Sequence changes in a minibinder against a YHS domain-containing protein

The target is a YHS domain-containing protein, or possibly one domain of it: MLALVLPLLGAAGTAGAASLVTTIVTDPLTGIAIGGYDPVSYFTERTPQMGRGDFEYVWAGVPWHFASAANLEVFRRSPEIYAPQYGGHGAMGVARGYLSQGNPRIYTVFKQRLYFFYSPANREAFLLAPDQAALDGEAHWQSLSAQLSAR

The starting binder has 81 residues: SKKRTISELEFWIGVTKIDIKIEEHKLEEVKAAKAAAEAAGASERKVQRLQKKIDDVENEIYNLRKYLKKLQKEKAEAEAA

Predicted starting complex, target first:
Amino acid sequence: MLALVLPLLGAAGTAGAASLVTTIVTDPLTGIAIGGYDPVSYFTERTPQMGRGDFEYVWAGVPWHFASAANLEVFRRSPEIYAPQYGGHGAMGVARGYLSQGNPRIYTVFKQRLYFFYSPANREAFLLAPDQAALDGEAHWQSLSAQLSAR
Amino acid sequence: SKKRTISELEFWIGVTKIDIKIEEHKLEEVKAAKAAAEAAGASERKVQRLQKKIDDVENEIYNLRKYLKKLQKEKAEAEAA
Repeated sequence: MLALVLPLLGAAGTAGAASLVTTIVTDPLTGIAIGGYDPVSYFTERTPQMGRGDFEYVWAGVPWHFASAANLEVFRRSPEIYAPQYGGHGAMGVARGYLSQGNPRIYTVFKQRLYFFYSPANREAFLLAPDQAALDGEAHWQSLSAQLSAR
Repeated sequence: SKKRTISELEFWIGVTKIDIKIEEHKLEEVKAAKAAAEAAGASERKVQRLQKKIDDVENEIYNLRKYLKKLQKEKAEAEAA
């Protein structure tokens, strides 16, 4: 058991040694979740706010950035409330049974959950029947997230 | 959940076809933007970002076409029942 990695992987929970397994969409250059946008700010501000490196919290194996210490603390206490559904993957794609990148600038808050979309057209399609899309996405996400974890 | 009706399937087939056309147009635009950037001597990083965008659009079109076939199959099955 290699102690050097255990504290970081303990939060990630299940990855074997050397395996980087996350379901969270990250910036490919920095590894920061959801393009560095503050996930709490989607619920409190008219537009989402870019987070700062001064306010960083590692959750689900990746770093998250926040616009303030208060937002960081709110997220830390209840991250699953504020994190985007489907790890930030495009919600209409997940509802249709496939993975696509979610764009943190293309979103909706529906029934107090945050959804990202690949495109404005995807957001419009989701909103035509959002209860059904959310049900379909939930059903598909179990399989899709398992695929991500296995790679 | 509940089986979709033929009318509901036709509706979502239509929406999916629209989404495909929008992505096909976007693909043409991004390919043209990449070609223009290359001709203008843009940095390798900018060209790579445009190529990544092309790859993402192509992946979306692939998945949308696969989903469209699934809906069309479900409609055919509903019509046969």

Every structure here is modeled and every verdict on binding is predicted, with nothing measured.

The site combines target helices, which carry R96, L128 and A129, with loops that carry Y98 and Y118. On the binder's first helix, F11, W12 and V15 gather around target L128, and W12 also reaches A129. Further along, binder D19 forms a salt bridge with target R96, and binder E23 hydrogen bonds to target Y118. On the second helix, E60 lies against both target tyrosines and hydrogen bonds to Y98, N63 rests on target Y98, and L64 and Y67 lean on target R96. Each mutant is made from the running best, initially this design, and compared with it. All changes are in the binder.

The first mutant is R45->L, and what it does to predicted binding is leave it about as is. The arginine, in the second helix, only grazes target L29, and the leucine finds no lasting partner. Binder W12 also loses its contact with target A129. Position 45 seems too peripheral for the choice between charged and hydrophobic to matter, and the starting design stays.

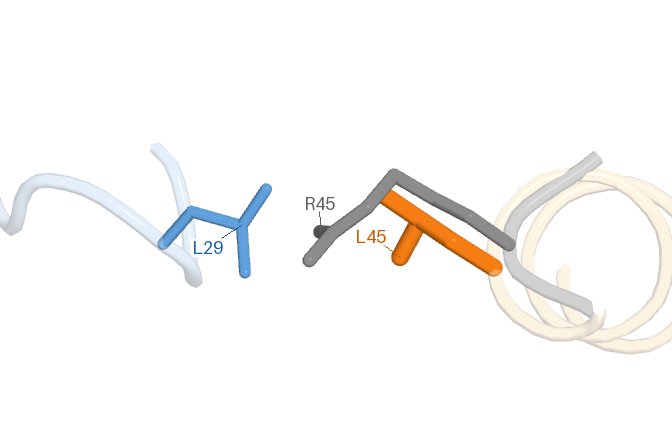
R45->L near target L29, with the old side chain in gray, the new one in orange and the target in blue. In every panel, a dashed line is a polar contact in that particular model; a bond that most other predictions lack is treated as absent in the text.

When V15->I, R45->K, D56->K and V57->L are introduced together, the modeled complex is about as tight as before. I15 sits against target L128 just as the valine does, and K45 has no stable contact. Binder positions 56 and 57 still only skim target Y118, with K56 also brushing Q101. The set probably passes because three changes are conservative and the charge reversal falls at the rim. None is kept.

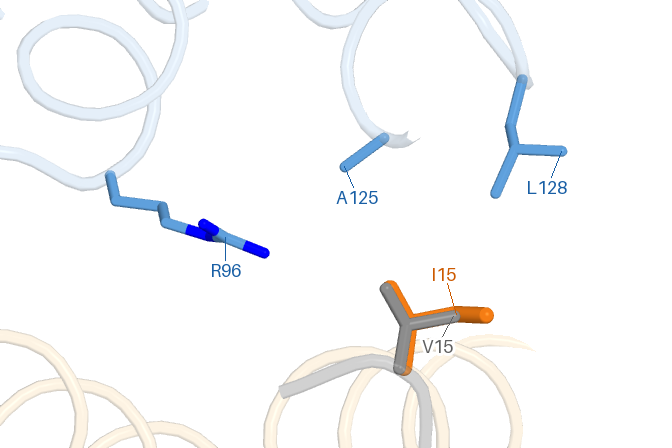
V15->I with target R96, A125 and L128.

With F11->V and L64->N, the binder likely ranks alongside the running best. The short valine no longer reaches target L128, while N64 trades leucine's packing against target R96 for hydrogen bonds to R96 and Y98. Elsewhere, binder W12 shifts from target A129 to A125, binder N59 bonds to the backbone of target L99, and binder E60 bonds to target S100. The polar gains may offset the lost packing, or both changes may simply be mild. Neither is carried forward.

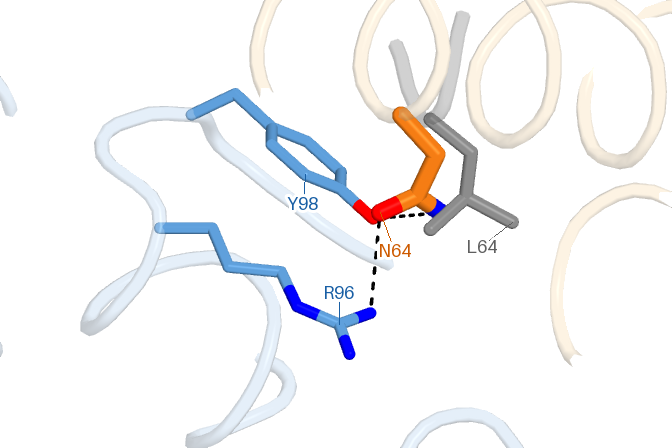
L64->N with target R96 and Y98.

The model estimates that V15->Q, E23->M, E60->M and K70->S together greatly diminish binding. The mutant cannot be placed reliably on the target, so only the old contacts offer clues. Methionine cannot reproduce the hydrogen bonds from binder E23 to target Y118 and from binder E60 to target Y98, and Q15 would put a polar amide beside target L128. Binder K70 has just a glancing contact with target H140. Losing the glutamates is a plausible cause, but no single change can be blamed, and all are dropped.

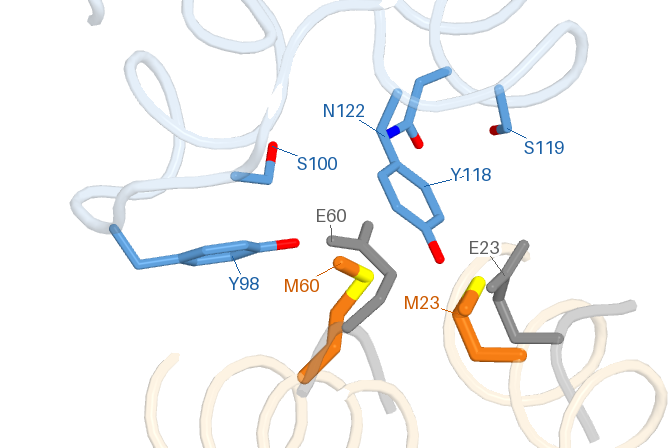
E60->M and E23->M with target Y98, S100, Y118, S119 and N122.

What S1->M and N63->P do to predicted binding is strengthen it. Serine in the binder's N-terminal loop has no regular partner, whereas the longer, hydrophobic methionine reaches target A139. P63 rests against target Y98 as the asparagine does, and hydrogen bonds appear from binder D56 to target Q101 and from binder E60 to target S100. Proline usually strains a helix and might be adjusting how this one sits, though its effect cannot be separated from the methionine's. This mutant becomes the running best.

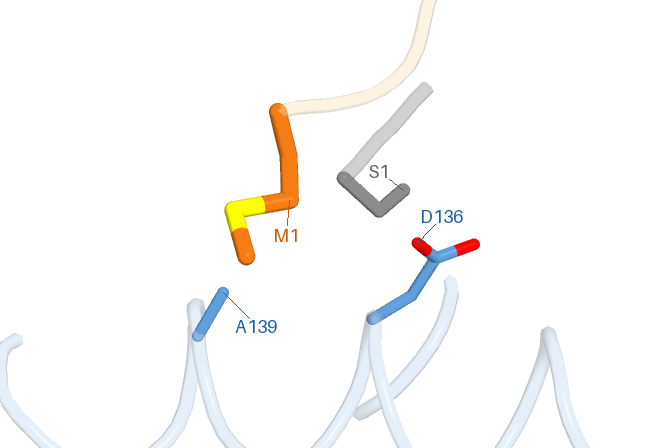
S1->M with target D136 and A139, the old binder laid onto the new pose.

When E60->K is introduced, the complex is predicted to be far weaker. The glutamate, in the second helix, hydrogen bonds to target Y98 and S100 and lies against Y98 and Y118. With lysine, no trustworthy binding arrangement emerges. Its ammonium group cannot accept hydrogen bonds, and it would bring positive charge into a site that already holds target R96, either of which could explain the loss. E60 stays.

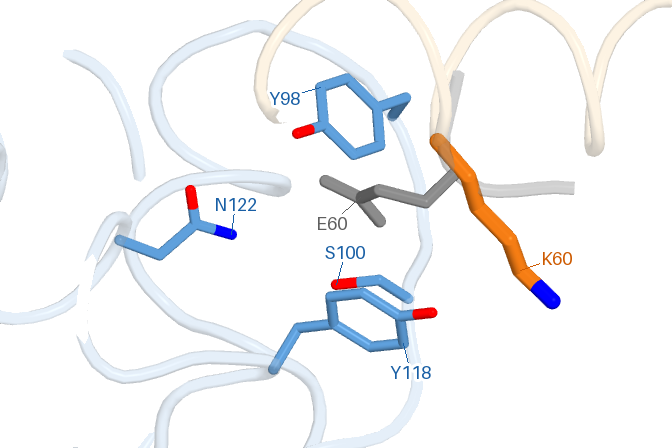
E60->K with target Y98, S100, Y118 and N122.

With D19->T, the binder likely ranks above the running best. The aspartate's salt bridge to target R96 disappears, and the threonine makes only light contact with target R96, A121 and N122. Meanwhile binder E60 gains a hydrogen bond to target N122. A carboxylate is costly to strip of water, so one reading is that this salt bridge does not repay that cost, and that a small neutral residue lets E60 settle better. T19 is carried forward.

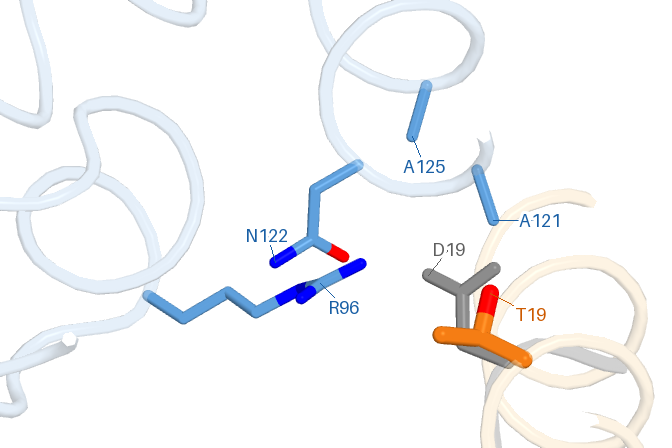
D19->T with target R96, A121, N122 and A125.

By the model's estimate, Y67->E sharply diminishes binding. The tyrosine lies against target R96 from the second helix, and the glutamate mutant has no dependable placement. An acid near an arginine looks attractive on paper, but an aromatic ring offers a broad face that suits arginine's flat, charged end. Opposite charge apparently cannot replace that surface here, and Y67 is retained.

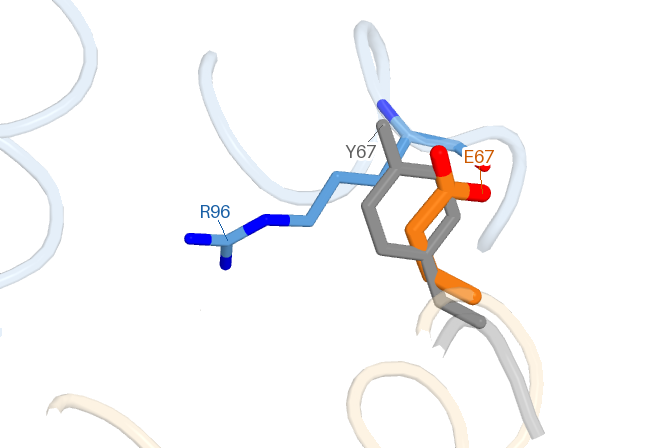
Y67->E with target R96, the mutant laid onto the earlier design's pose.

The next mutant combines K2->R, R4->K, H25->G and P63->N, and its predicted effect is to strengthen binding. In the N-terminal loop, K4 forms a salt bridge with target D136 where the arginine has no settled contact, and R2 only brushes target Q132, like the lysine before it. Position 25 stays off the interface, and the restored N63 still lies against target Y98.

Binder E60 gains a salt bridge with target R96, and binder M1's packing against target A139 is re-established, while the bonds from binder D56 to target Q101 and from E60 to target S100 go. The new charge pairs are a reasonable explanation, although no change is isolated, and the proline is evidently dispensable. All four changes enter the running best.

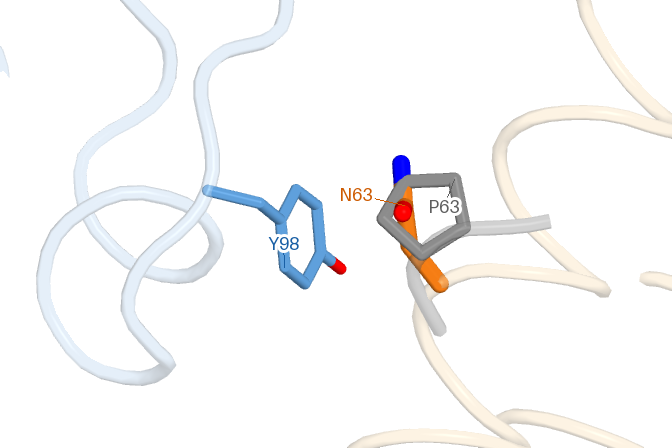
P63->N with target Y98.

When M1->Q and V57->Y are introduced, the computed strength of the complex is little different. Methionine spreads over target D136, A139 and H140, while glutamine keeps A139 and hydrogen bonds to H140. Y57 turns valine's faint contact with target Y118 into packing and a backbone hydrogen bond, and binder D56 also settles against Y118. These additions may only balance the lost methionine packing, or may be worth little. The running best stands.

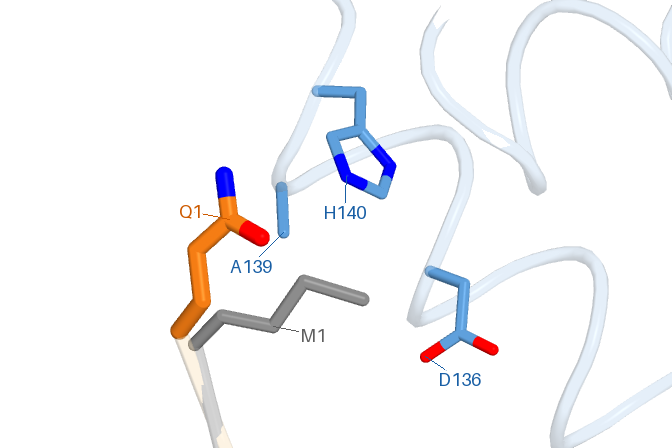
M1->Q with target D136, A139 and H140.

With K26->R and A39->G, both in the first helix, the binder is expected to rank level with the running best. Arginine hydrogen bonds to target Y118, which lysine hardly reaches, and position 39 has no persistent target contact with either residue. Glycine tends to destabilize helices, so this pair alone leaves open whether a cost hides a gain. Neither is kept.

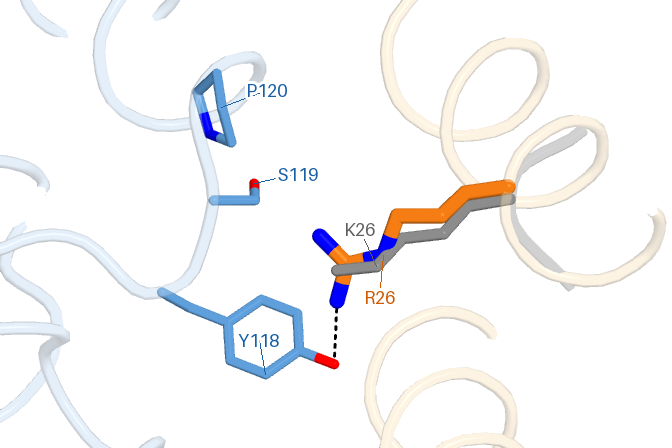
K26->R with target Y118, S119 and P120.

The model estimates that K26->R alone does not appreciably change binding. The same hydrogen bond to target Y118 replaces lysine's slight contact, this time with no glycine to mask a benefit. The bond seems to add little, perhaps because water serves these groups about as well. K26 stays.

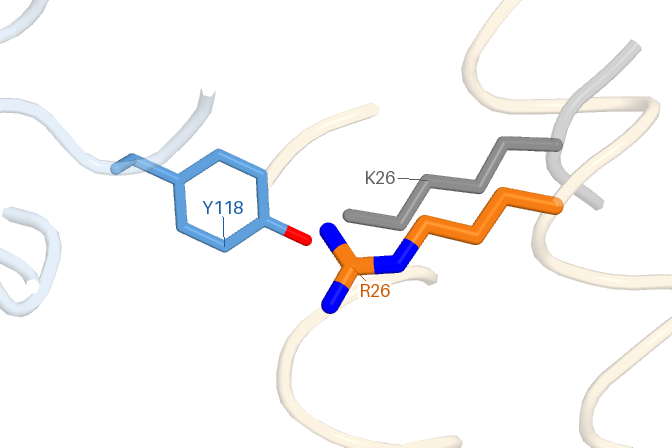
K26->R with target Y118.

What E24->K does to predicted binding is leave it much as it is. Neither side chain at this first-helix position holds a contact with the target, which is presumably why a full charge reversal is tolerated. The change is not adopted.

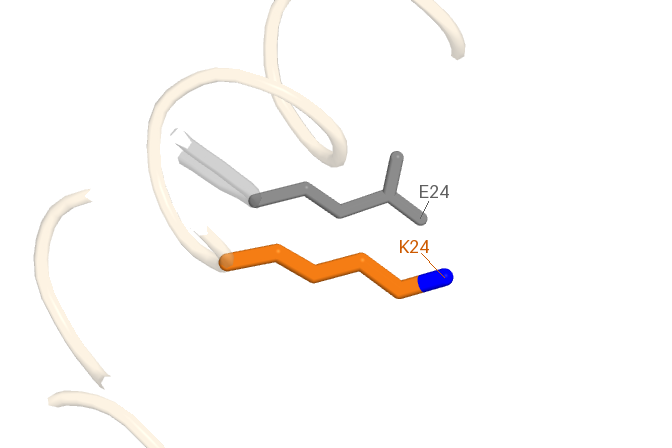
E24->K, with no target residue close enough to be drawn.

When L64->F is introduced, the modeled complex is much weaker. Leucine fits against target R96, and the phenylalanine mutant yields no convincing docked structure. Since asparagine is tolerated here in the company of F11->V, size or shape is a likelier problem than polarity. A rigid ring may crowd target R96, which binder E60 and Y67 also engage. L64 remains.

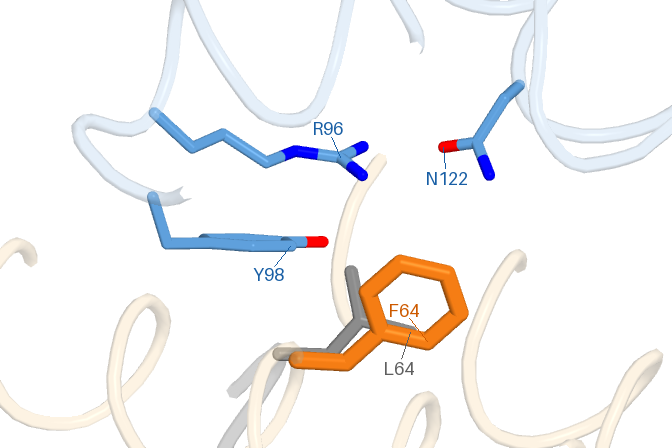
L64->F with target R96, Y98 and N122.

With W12->F, the binder likely ranks far below the running best. In the running best, this first-helix tryptophan nestles against target M92, A129 and Q132 and hydrogen bonds to Q132. Phenylalanine manages only a marginal contact with A129. It is smaller and lacks the indole NH, so the result suggests that this spot needs tryptophan's reach, its hydrogen bond, or both. W12 is kept.

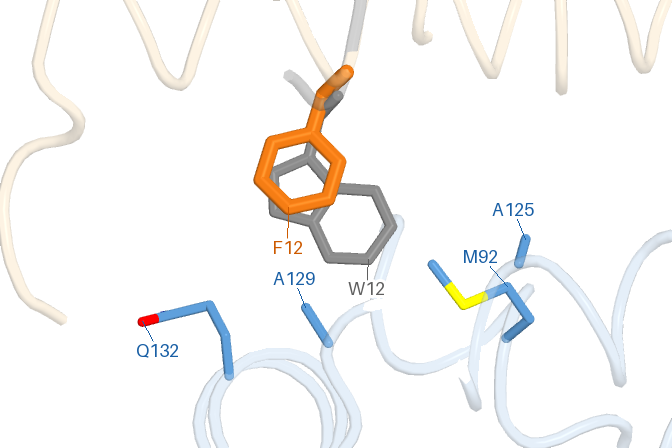
W12->F with target M92, A125, A129 and Q132.

For K26->R with I54->V, the model estimates essentially unchanged binding. R26 again turns a faint contact with target Y118 into a hydrogen bond, while position 54 in the second helix has no consistent target partner before or after. Trimming a methyl group there appears harmless, and the running best is unchanged.

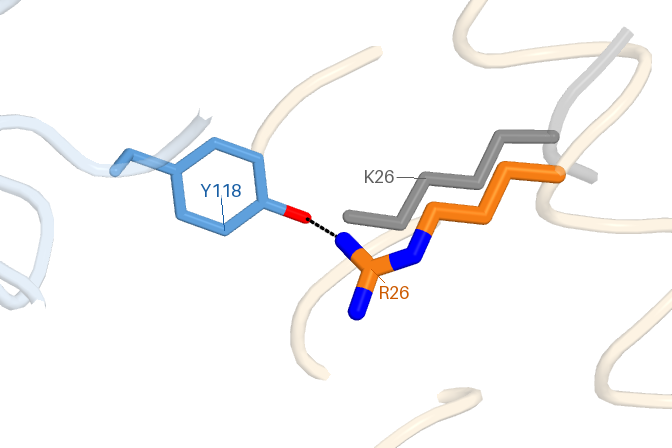
K26->R beside target Y118.

What M1->R, F11->H, K26->R and D56->R do to predicted binding is weaken it severely. The binder adopts a different pose. R1 loses methionine's hold on target D136, A139 and H140, and R56 loses aspartate's backbone hydrogen bond with target Y118. H11 leaves target L128 and merely skims target E45, S68, A70 and N71. R26 now lies against target I81 and R113 and bonds to the backbone of Q112, with its positive charge close to that of R113. Because K26->R is neutral alone, the other changes or the combination probably cause the damage. The set is discarded.

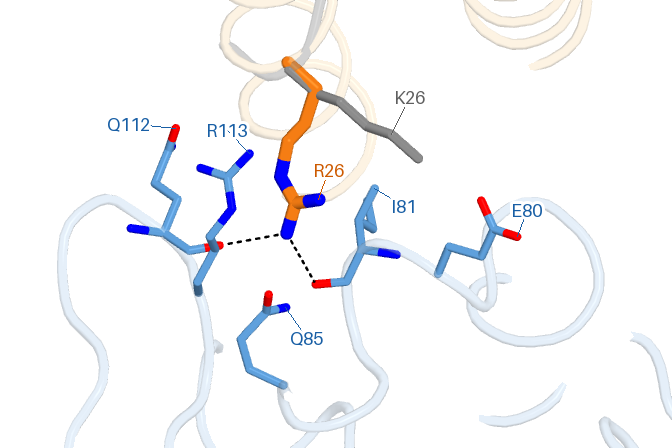
K26->R with target E80, I81, Q85, Q112 and R113, the old binder laid onto the new pose.

When E60->K is introduced into the current running best, the predicted complex is again far weaker. Here the glutamate has a salt bridge with target R96, hydrogen bonds to Y98 and N122, and packing against Y98 and Y118. The lysine mutant cannot be positioned with any certainty. Turning attraction to R96 into repulsion while removing a hydrogen bond acceptor is the likely reason, and E60 stays.

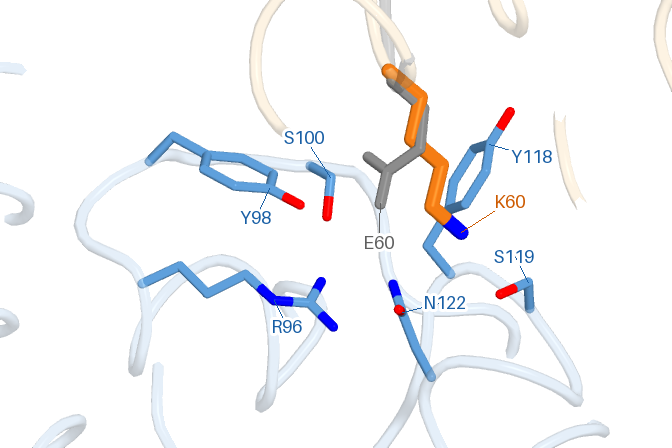
E60->K with target R96, Y98, S100, Y118, S119 and N122, the mutant laid onto the earlier design's pose.

The best design overall carries S1->M, K2->R, R4->K, D19->T and H25->G, with position 63 back at asparagine. Its interface is modeled with confidence, and it is predicted to bind far better than the start.

Its sequence is: MRKKTISELEFWIGVTKITIKIEEGKLEEVKAAKAAAEAAGASERKVQRLQKKIDDVENEIYNLRKYLKKLQKEKAEAEAA

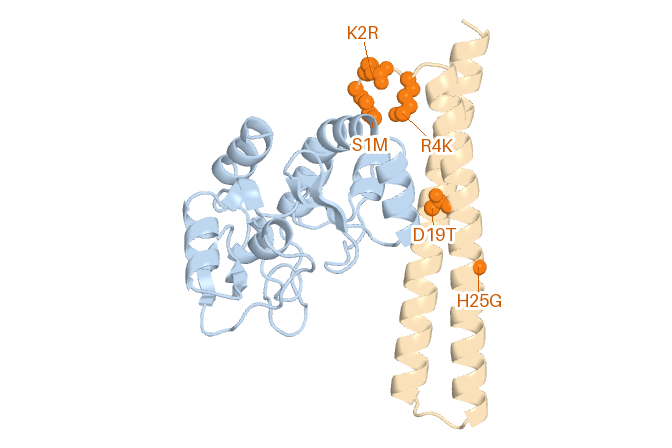
The whole final complex, with the target in pale blue, the binder in pale orange and side chains that differ from the start as orange spheres.

Around target R96, Y98, Y118 and N122, the predictions favor a binder with glutamate at 60, a modestly sized residue such as leucine at 64, and tyrosine at 67. Nearby, they prefer neutral threonine to aspartate at binder position 19, even at the price of a salt bridge. On the first helix they also favor tryptophan at 12, against target M92, A129 and Q132. Binder F11 and V15 cover target L128 and seem to allow some hydrophobic variation. In the N-terminal loop, M1 and K4 extend the interface to target D136, A139 and H140, though each arrives alongside other changes and glutamine at 1 is tolerated in one combination.

The predictions argue against a positive charge at binder position 60, a bulky ring at 64, an acid at 67 and a smaller aromatic at 12. They show no net gain from extra contacts with target Y118 through binder positions 26 or 57, and little response to the changes tried at 24, 39, 45 and 54. Above all, they favor preserving binder W12 and the fit of binder E60, L64 and Y67 around target R96.